The surface we looked at was the edge of a small protein, where several strands, including the very beginning of the chain, lay beside a few loops. It mixed hydrophobic side chains with glutamates, asparagines and lysines. The target was PurS, a subunit of phosphoribosylformylglycinamidine synthase from a Candidatus Bathyarchaeota archaeon, and the binder was an antibody Fv. Every structure and outcome here came from prediction, so treat them as informed guesses rather than measurements.

The target sequence: MIYIVRVGYKNENFDPLGRILKSDILDLGFSNLENIRSMPTYWIESETLNIDIEKICKELLIDEIIQDYWINEEKNEWCKGFNWIVEVNFKPGVTDPVADSVKKGIETIGVFNVKNVKTGMTYLLKGNLSEDDVKIICNKCLANPIIHNYKIIKIMKY

The starting Fv: VH: EVQLVESGGGLVQPGGSLRLSCAASGFTYDADDIHWVRQAPGKGLEWVAKIVPFFGSTYYADSVKGRFTISADTSKNTAYLQMNSLRAEDTAVYYCSRIDNYYMIPAFQYWGQGTLVTVSS VL: DIQMTQSPSSLSASVGDRVTITCRASQDIYSNLAWYQQKPGKAPKLLIYSASTLYSGVPSRFSGSRSGTDFTLTISSLQPEDFATYYCQQAYDLPTLTFGQGTKVEIK

The two are predicted to dock like this:
Amino acid sequence: MIYIVRVGYKNENFDPLGRILKSDILDLGFSNLENIRSMPTYWIESETLNIDIEKICKELLIDEIIQDYWINEEKNEWCKGFNWIVEVNFKPGVTDPVADSVKKGIETIGVFNVKNVKTGMTYLLKGNLSEDDVKIICNKCLANPIIHNYKIIKIMKY
Amino acid sequence: EVQLVESGGGLVQPGGSLRLSCAASGFTYDADDIHWVRQAPGKGLEWVAKIVPFFGSTYYADSVKGRFTISADTSKNTAYLQMNSLRAEDTAVYYCSRIDNYYMIPAFQYWGQGTLVTVSS
Amino acid sequence: DIQMTQSPSSLSASVGDRVTITCRASQDIYSNLAWYQQKPGKAPKLLIYSASTLYSGVPSRFSGSRSGTDFTLTISSLQPEDFATYYCQQAYDLPTLTFGQGTKVEIK
Repeated sequence: MIYIVRVGYKNENFDPLGRILKSDILDLGFSNLENIRSMPTYWIESETLNIDIEKICKELLIDEIIQDYWINEEKNEWCKGFNWIVEVNFKPGVTDPVADSVKKGIETIGVFNVKNVKTGMTYLLKGNLSEDDVKIICNKCLANPIIHNYKIIKIMKY
Repeated sequence: EVQLVESGGGLVQPGGSLRLSCAASGFTYDADDIHWVRQAPGKGLEWVAKIVPFFGSTYYADSVKGRFTISADTSKNTAYLQMNSLRAEDTAVYYCSRIDNYYMIPAFQYWGQGTLVTVSS
Repeated sequence: DIQMTQSPSSLSASVGDRVTITCRASQDIYSNLAWYQQKPGKAPKLLIYSASTLYSGVPSRFSGSRSGTDFTLTISSLQPEDFATYYCQQAYDLPTLTFGQGTKVEIK
């Protein structure tokens, strides 16, 4: 079982990385970008079913006071109002030190049977952007093509 | 609609090799697990192998360890089962299946039609 | 490995009968059990997951229950389309998934 956990601030206007990226993208000439949201993302492979994924999220991955989380694409509420999803993660063979720390943290809080962890980012883009526009944005602002893979998903249900 | 199509089955002599393919369509989520399950004629279901393409993790039943290799090509939305050193007891219909993590249902929801492998001298 | 012992191996029943099939796990798997139906020449079909949760589109005459390591599939009123082979499967230990040997439900 793979759990995909996305983390975001409860207040959408508080996203410092998103604000920096919005400025950078607008400076590239994409004036039709209306909004961007950045969401730390965790891919967690379990060896058994029914690991306490809620405990991992609440005790390790978020500050429950200021952040929310979403597990997998259940409900699709995390992407409402956006046009594009960009998922960014490390290429195979690239070291992911945050993933190593997360895996150790999972064991420390008493959750076992986690096989693998990867970390990355999910970016949500709002605006009248073509797929070619989003590819340019990915390559210049959201990812380093030498060390990252990215996946672009058009939102059909925002 | 979700579809899985197995191919590559056939007649092979003991000690021979075959490569099975599982082509998928209608899936919008690449975090799925891909499994092979087999059924010998008149017998029950036996889980064979699993790949988790996102992590590259592979798992095998003891009966096939060291002889079978599962792989995936996510750009083609296709999984493969390379079967080497085939034995008469490997004779079965081979099904592929996927677990859709989007709904978090820990069971085989989707099955192909199966492909027959016959290992006979 | 987790062994799944399914009983009976076969049974004969008439339309309208209440049918009960059991599956025992060799160790605690909690509620991590699925039930499948298979008709001759067809792929298996998911009926129940997580011991008792009915999969979408499955008739309500099917139900599942758990008592410790004993699991039960019940068909409350057997229909003509229910003559098939039924399998349980443990879904707790993902690296070594195992099925029960199956129960064939035949026309009496």

Numbering runs sequentially along each chain, without an antibody scheme. H: marks the heavy chain, L: the light chain, and residues without a prefix belong to the target.

At the start, CDR-H2 covered the strands around Ile2, Trp43, Glu45 and Lys118. CDR-H3 reached toward Asn72 and Glu73, and the light chain lay along the loop from Glu47 to Asn50. This was our first working design, and a script chose the mutations.

## Mutant 1: L:Ala91

With L:Ala91→Leu, the binder was expected to bind less tightly. The alanine, in CDR-L3, only grazed Leu49, and leucine got no more out of that contact. Next door, L:Tyr92 lost its packing against Thr48, so the added bulk may have disturbed the loop. We kept the alanine.

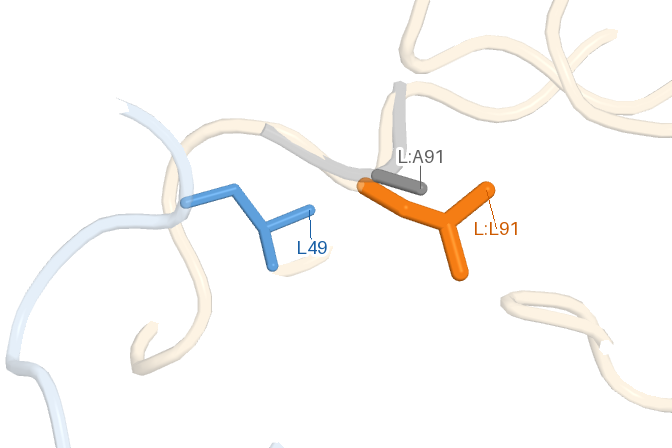
L:Ala91→Leu beside Leu49, with the old binder laid onto the new pose, the old side chain gray, the new one orange and target residues blue. Each close-up shows one of several predicted models, with close polar atoms joined by dashes; the text goes by what most predictions agree on, which may be fewer bonds.

## Mutant 2: H:Tyr29

Once H:Tyr29→Gly was made, the binder was predicted to bind about as before. The tyrosine, in CDR-H1, had rested against Glu73, whereas glycine made no lasting contact. H:Tyr102 picked up packing and a hydrogen bond to the backbone at Lys75, while H:Asp30 came close to the like charge of Glu87. Either these changes cancelled or the ring had contributed little. The working design stayed as it was.

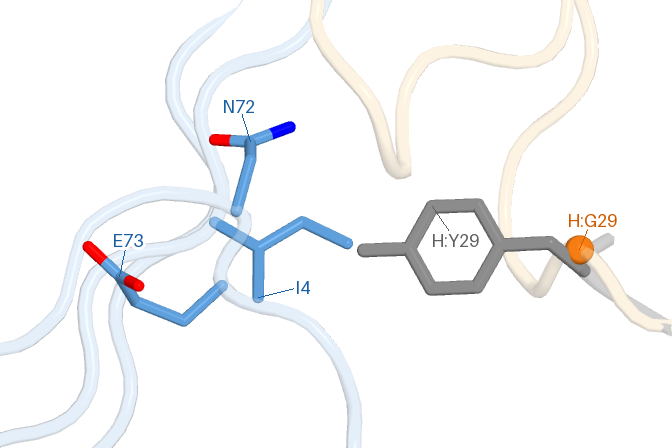
H:Tyr29→Gly with Ile4, Asn72 and Glu73.

## Mutant 3: H:Val52, H:Phe55 and H:Pro106

Next came H:Val52→Phe, H:Phe55→Leu and H:Pro106→Ala. The predicted outcome was a large loss of affinity. H:Val52 had sat against Ile2 and Glu45, and H:Pro106 against Leu49. H:Phe55 had nestled among Ile2, Trp43, Glu45, Asn116, Val117 and Lys118. The mutant could not be placed reliably on the target, so we had no new contacts to read and no way to divide the blame. We dropped all three.

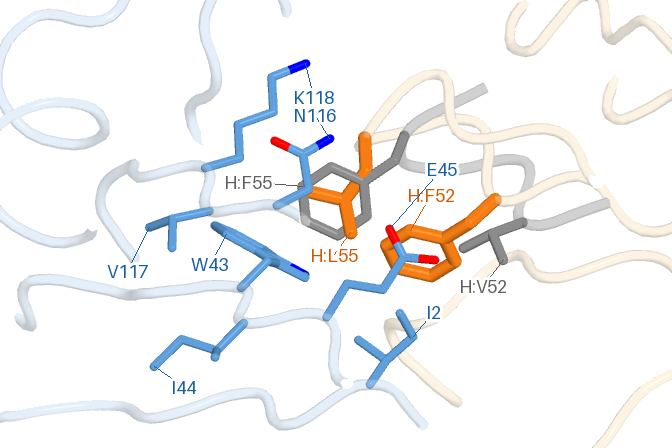
H:Phe55→Leu and H:Val52→Phe among Ile2, Trp43, Glu45 and Lys118.

## Mutant 4: H:Phe55

Against the working design, H:Phe55→Thr lost heavily on predicted affinity. This single mutation was enough to leave the complex without a trustworthy arrangement. Threonine is short and partly polar, and presumably could not fill the space that the ring had occupied between Ile2, Trp43 and the strand carrying Val117. Phenylalanine stayed.

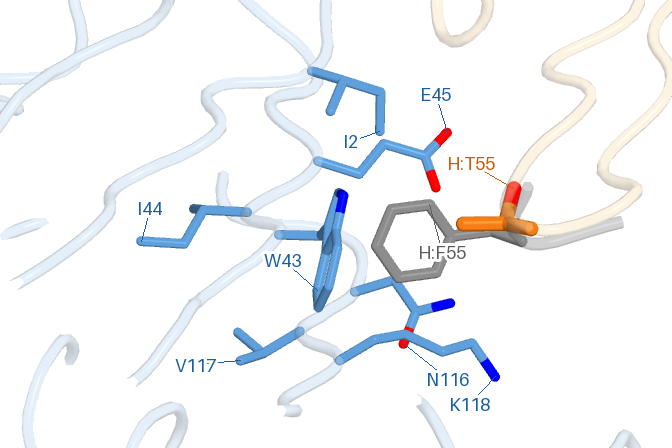
H:Phe55→Thr with Ile2, Trp43, Val117 and Lys118.

## Mutant 5: H:Tyr29, H:Ser57 and H:Ile105

The mutant combining H:Tyr29→Ser, H:Ser57→Tyr and H:Ile105→Val was predicted to perform far worse than the working design. Its position on the target was uncertain. H:Ile105 had made no stable contact, and H:Tyr29 had already tolerated glycine. That cast suspicion on H:Ser57, whose hydrogen bonds to Glu45 and Asn116 a long tyrosine would struggle to reproduce, though this mutation was never tested alone. None was kept.

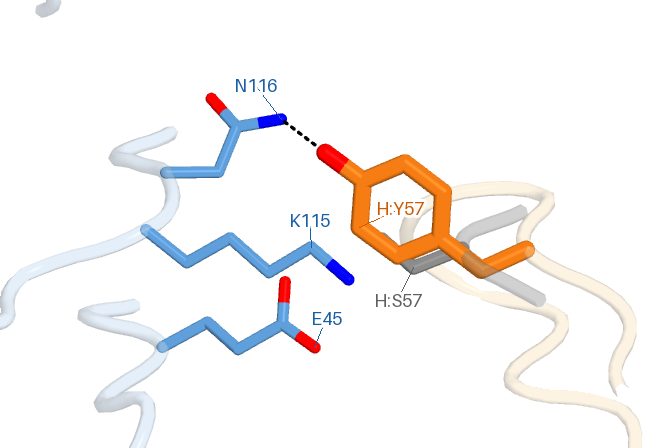
H:Ser57→Tyr beside Glu45, Lys115 and Asn116.

## Mutant 6: H:Pro106

In the H:Pro106→Leu mutant, the binder's modelled hold on the target was weaker. Leucine preserved this CDR-H3 position's contact with Leu49 and also reached Met1, while H:Phe54 lost touch with Asn89. Those contacts did not clearly explain the result. Proline restricts the backbone and may have helped shape the loop, and we retained it.

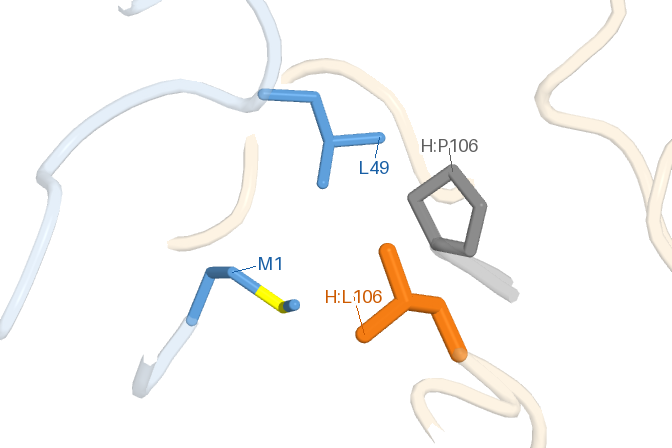
H:Pro106→Leu with Met1 and Leu49.

## Mutant 7: H:Phe55

With H:Phe55→His, the binder was expected to bind far less tightly, and no dependable pose emerged. Histidine still offered a flat ring, but a smaller and more polar one. Taken with the threonine result, this suggested that the site beside Ile2 and Trp43 needed a large, nonpolar side chain. The working design was unchanged.

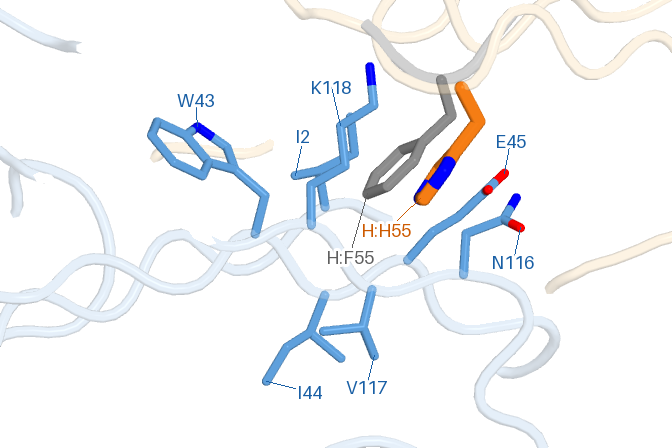
H:Phe55→His near Ile2, Trp43 and Lys118, with the mutant laid onto the earlier design's pose.

## Mutant 8: L:Ala91

Once L:Ala91→Arg was introduced, the binder was predicted to bind much more loosely. Like alanine and leucine, arginine only brushed Leu49, and again L:Tyr92 came away from Thr48. Two chemically different, larger residues had cost the same neighbouring contact, which pointed to limited room. The charge may have added to the penalty. Alanine remained.

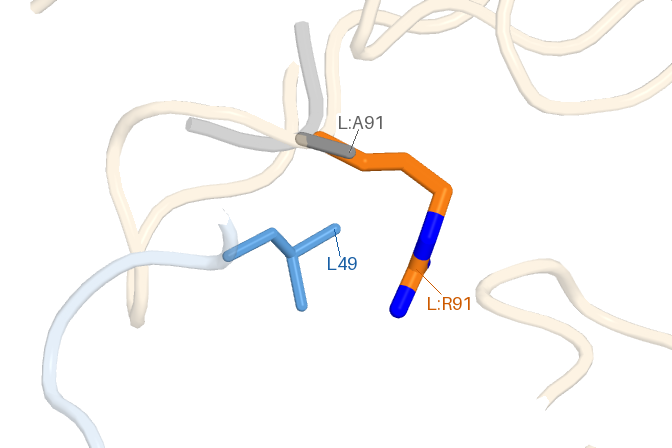
L:Ala91→Arg beside Leu49.

## Mutant 9: H:Thr28, H:Ala31 and L:Thr96

Then came H:Thr28→Asp, H:Ala31→Ile and L:Thr96→Arg. The predicted outcome was a gain of affinity. In CDR-H1, H:Ala31 had scarcely reached Ile2 and Ile4, whereas isoleucine settled against Ile4, a good hydrophobic match. H:Asp28 put a negative charge near Lys151, although the contact remained as faint as the threonine's. Neither residue at L:96 engaged the target steadily. Elsewhere, H:Tyr102 gained a hydrogen bond to Glu73.

The new packing was a plausible cause, but no mutation was isolated. All three went into the new working design.

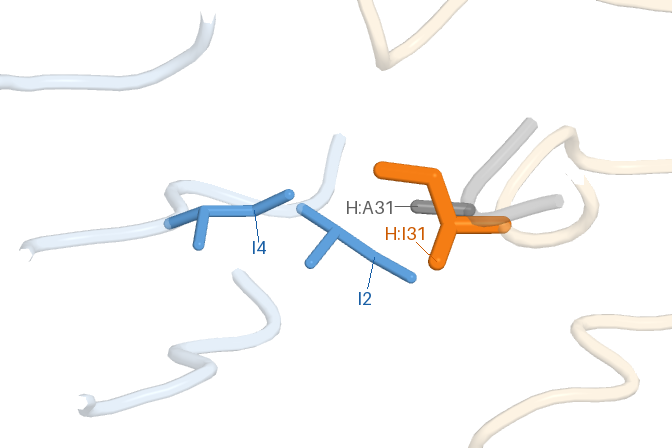
H:Ala31→Ile with Ile2 and Ile4.

## Mutant 10: H:Tyr102, H:Ile105 and L:Asn32

Against that working design, the combination of H:Tyr102→Phe, H:Ile105→Phe and L:Asn32→Arg lost by a wide margin on predicted affinity. The binder shifted on the target. H:Phe102, lacking the hydroxyl, left Glu73 for Ile153, and position H:105 swapped a glancing contact with Met1 for one with Glu74. In CDR-L1, L:Asn32 had packed against Leu49 and hydrogen-bonded to Asn50, but arginine bonded to the Asn72 backbone instead.

H:Ile31 also lost Ile4, and H:Asn101 lost both Met1 and its hydrogen bond to the Ile2 backbone. The new contacts apparently could not make up for these losses, and we discarded the set.

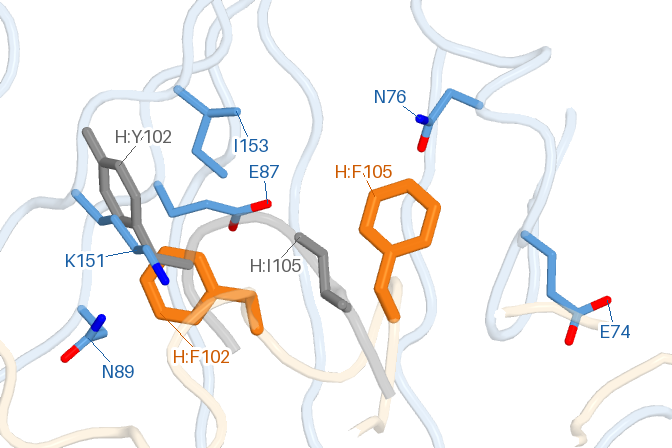
H:Tyr102→Phe and H:Ile105→Phe near Glu74, Asn76 and Ile153, with the old binder laid onto the new pose.

## Mutant 11: H:Tyr29, H:Ile31 and H:Phe54

The mutant carrying H:Tyr29→Asp, H:Ile31→Leu and H:Phe54→Ser was predicted to perform far worse than the working design. It had no convincing placement. H:Tyr29 had by now only skimmed Lys151, and H:Ile31 had lain against Ile4. H:Phe54 had covered Ile2, Trp43, Asn89 and Lys118, with a backbone hydrogen bond to Lys118. Trading that ring for serine seemed the likeliest cause, though the others could have contributed. None was carried forward.

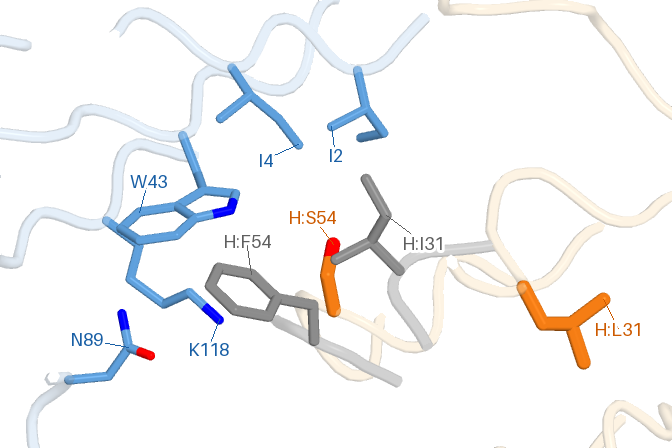
H:Phe54→Ser and H:Ile31→Leu with Ile2, Ile4, Trp43 and Lys118.

## Mutant 12: H:Val52, H:Phe54 and L:Ala91

With H:Val52→Thr, H:Phe54→Asn and L:Ala91→Phe together, the modelled hold on the target was far weaker. Again the pose was unreliable. Two nonpolar residues that had touched Ile2 became polar, and a large ring went in near Leu49, where bigger residues had already fared poorly. Any of these could have mattered, and we kept none.

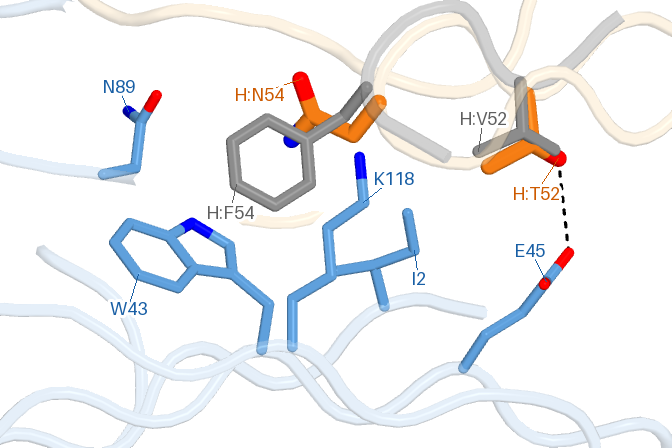
H:Phe54→Asn and H:Val52→Thr with Ile2, Trp43, Glu45 and Lys118.

## Mutant 13: H:Phe54

With H:Phe54→Leu alone, the binder was expected to bind far less tightly. Leucine kept the packing against Trp43 and Lys118 and the backbone hydrogen bond, but no longer reached Ile2 or Asn89. Farther off, L:Tyr30 and L:Asn32 lost their contacts with Asn50, H:Tyr102 moved its hydrogen bond to the backbone of Glu73, and H:Tyr103 met Glu74. Hydrophobicity alone seemed insufficient, and the ring's breadth probably helped seat the whole Fv. We kept phenylalanine.

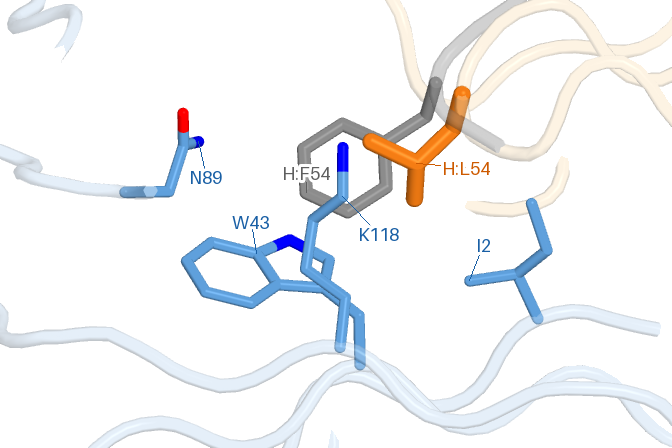
H:Phe54→Leu with Ile2, Trp43, Asn89 and Lys118.

## Mutant 14: L:Pro95

Once L:Pro95→Thr was made, the binder was predicted to bind more tightly. Both residues lay against Glu47. Nearby in CDR-L3, L:Tyr92 exchanged packing on Asn50 for packing on Leu49, while H:Tyr102 lost its hydrogen bond to Glu73. Freeing the backbone from proline may have let the loop settle onto the hydrophobic Leu49, though the contacts offered only a partial explanation. We adopted the mutation.

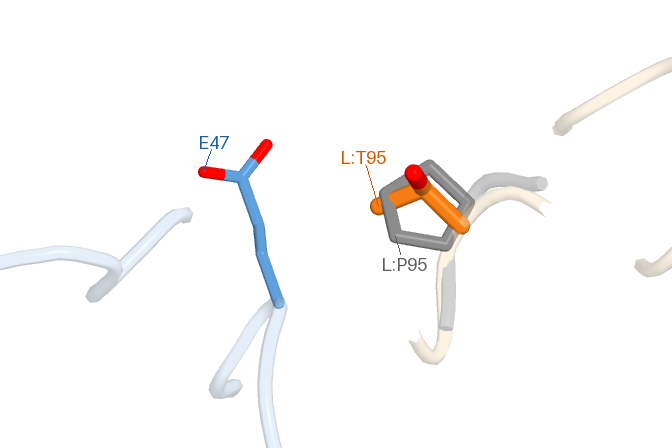
L:Pro95→Thr beside Glu47.

## What this surface asked for

That mutant was the best design overall, with far better predicted binding than the start and a confidently modelled interface. It carried H:Thr28→Asp, H:Ala31→Ile, L:Pro95→Thr and L:Thr96→Arg.

The final Fv: VH: EVQLVESGGGLVQPGGSLRLSCAASGFDYDIDDIHWVRQAPGKGLEWVAKIVPFFGSTYYADSVKGRFTISADTSKNTAYLQMNSLRAEDTAVYYCSRIDNYYMIPAFQYWGQGTLVTVSS VL: DIQMTQSPSSLSASVGDRVTITCRASQDIYSNLAWYQQKPGKAPKLLIYSASTLYSGVPSRFSGSRSGTDFTLTISSLQPEDFATYYCQQAYDLTRLTFGQGTKVEIK

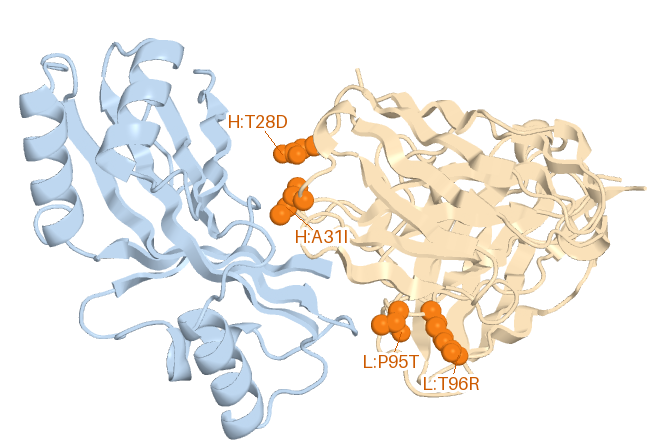
The whole final complex, with the target pale blue, the binder pale orange and the side chains that differ from the start as orange spheres.

Above all, the predictions favored phenylalanine at both H:54 and H:55, covering Ile2, Trp43 and Lys118. Beside them, the design retained a compact H:Val52, with H:Ser57 and H:Tyr59 hydrogen-bonding to Glu45. In CDR-H1, hydrophobic H:Ile31 met Ile2 and Ile4, and acidic H:Asp28 ultimately formed a salt bridge with Lys151, although their benefit was seen only as part of a group.

Around Leu49, the predictions favored proline at H:106, a small residue at L:91 and threonine over proline at L:95. L:Tyr92 and L:Leu94 held that target loop through packing and backbone hydrogen bonds, while H:Asn101 and H:Met104 covered the start of the target chain and Asn72. The ring at H:29 appeared dispensable in the starting design. The changes to avoid, by these predictions, were smaller or more polar replacements for the two CDR-H2 phenylalanines, and extra bulk at L:91 or H:106.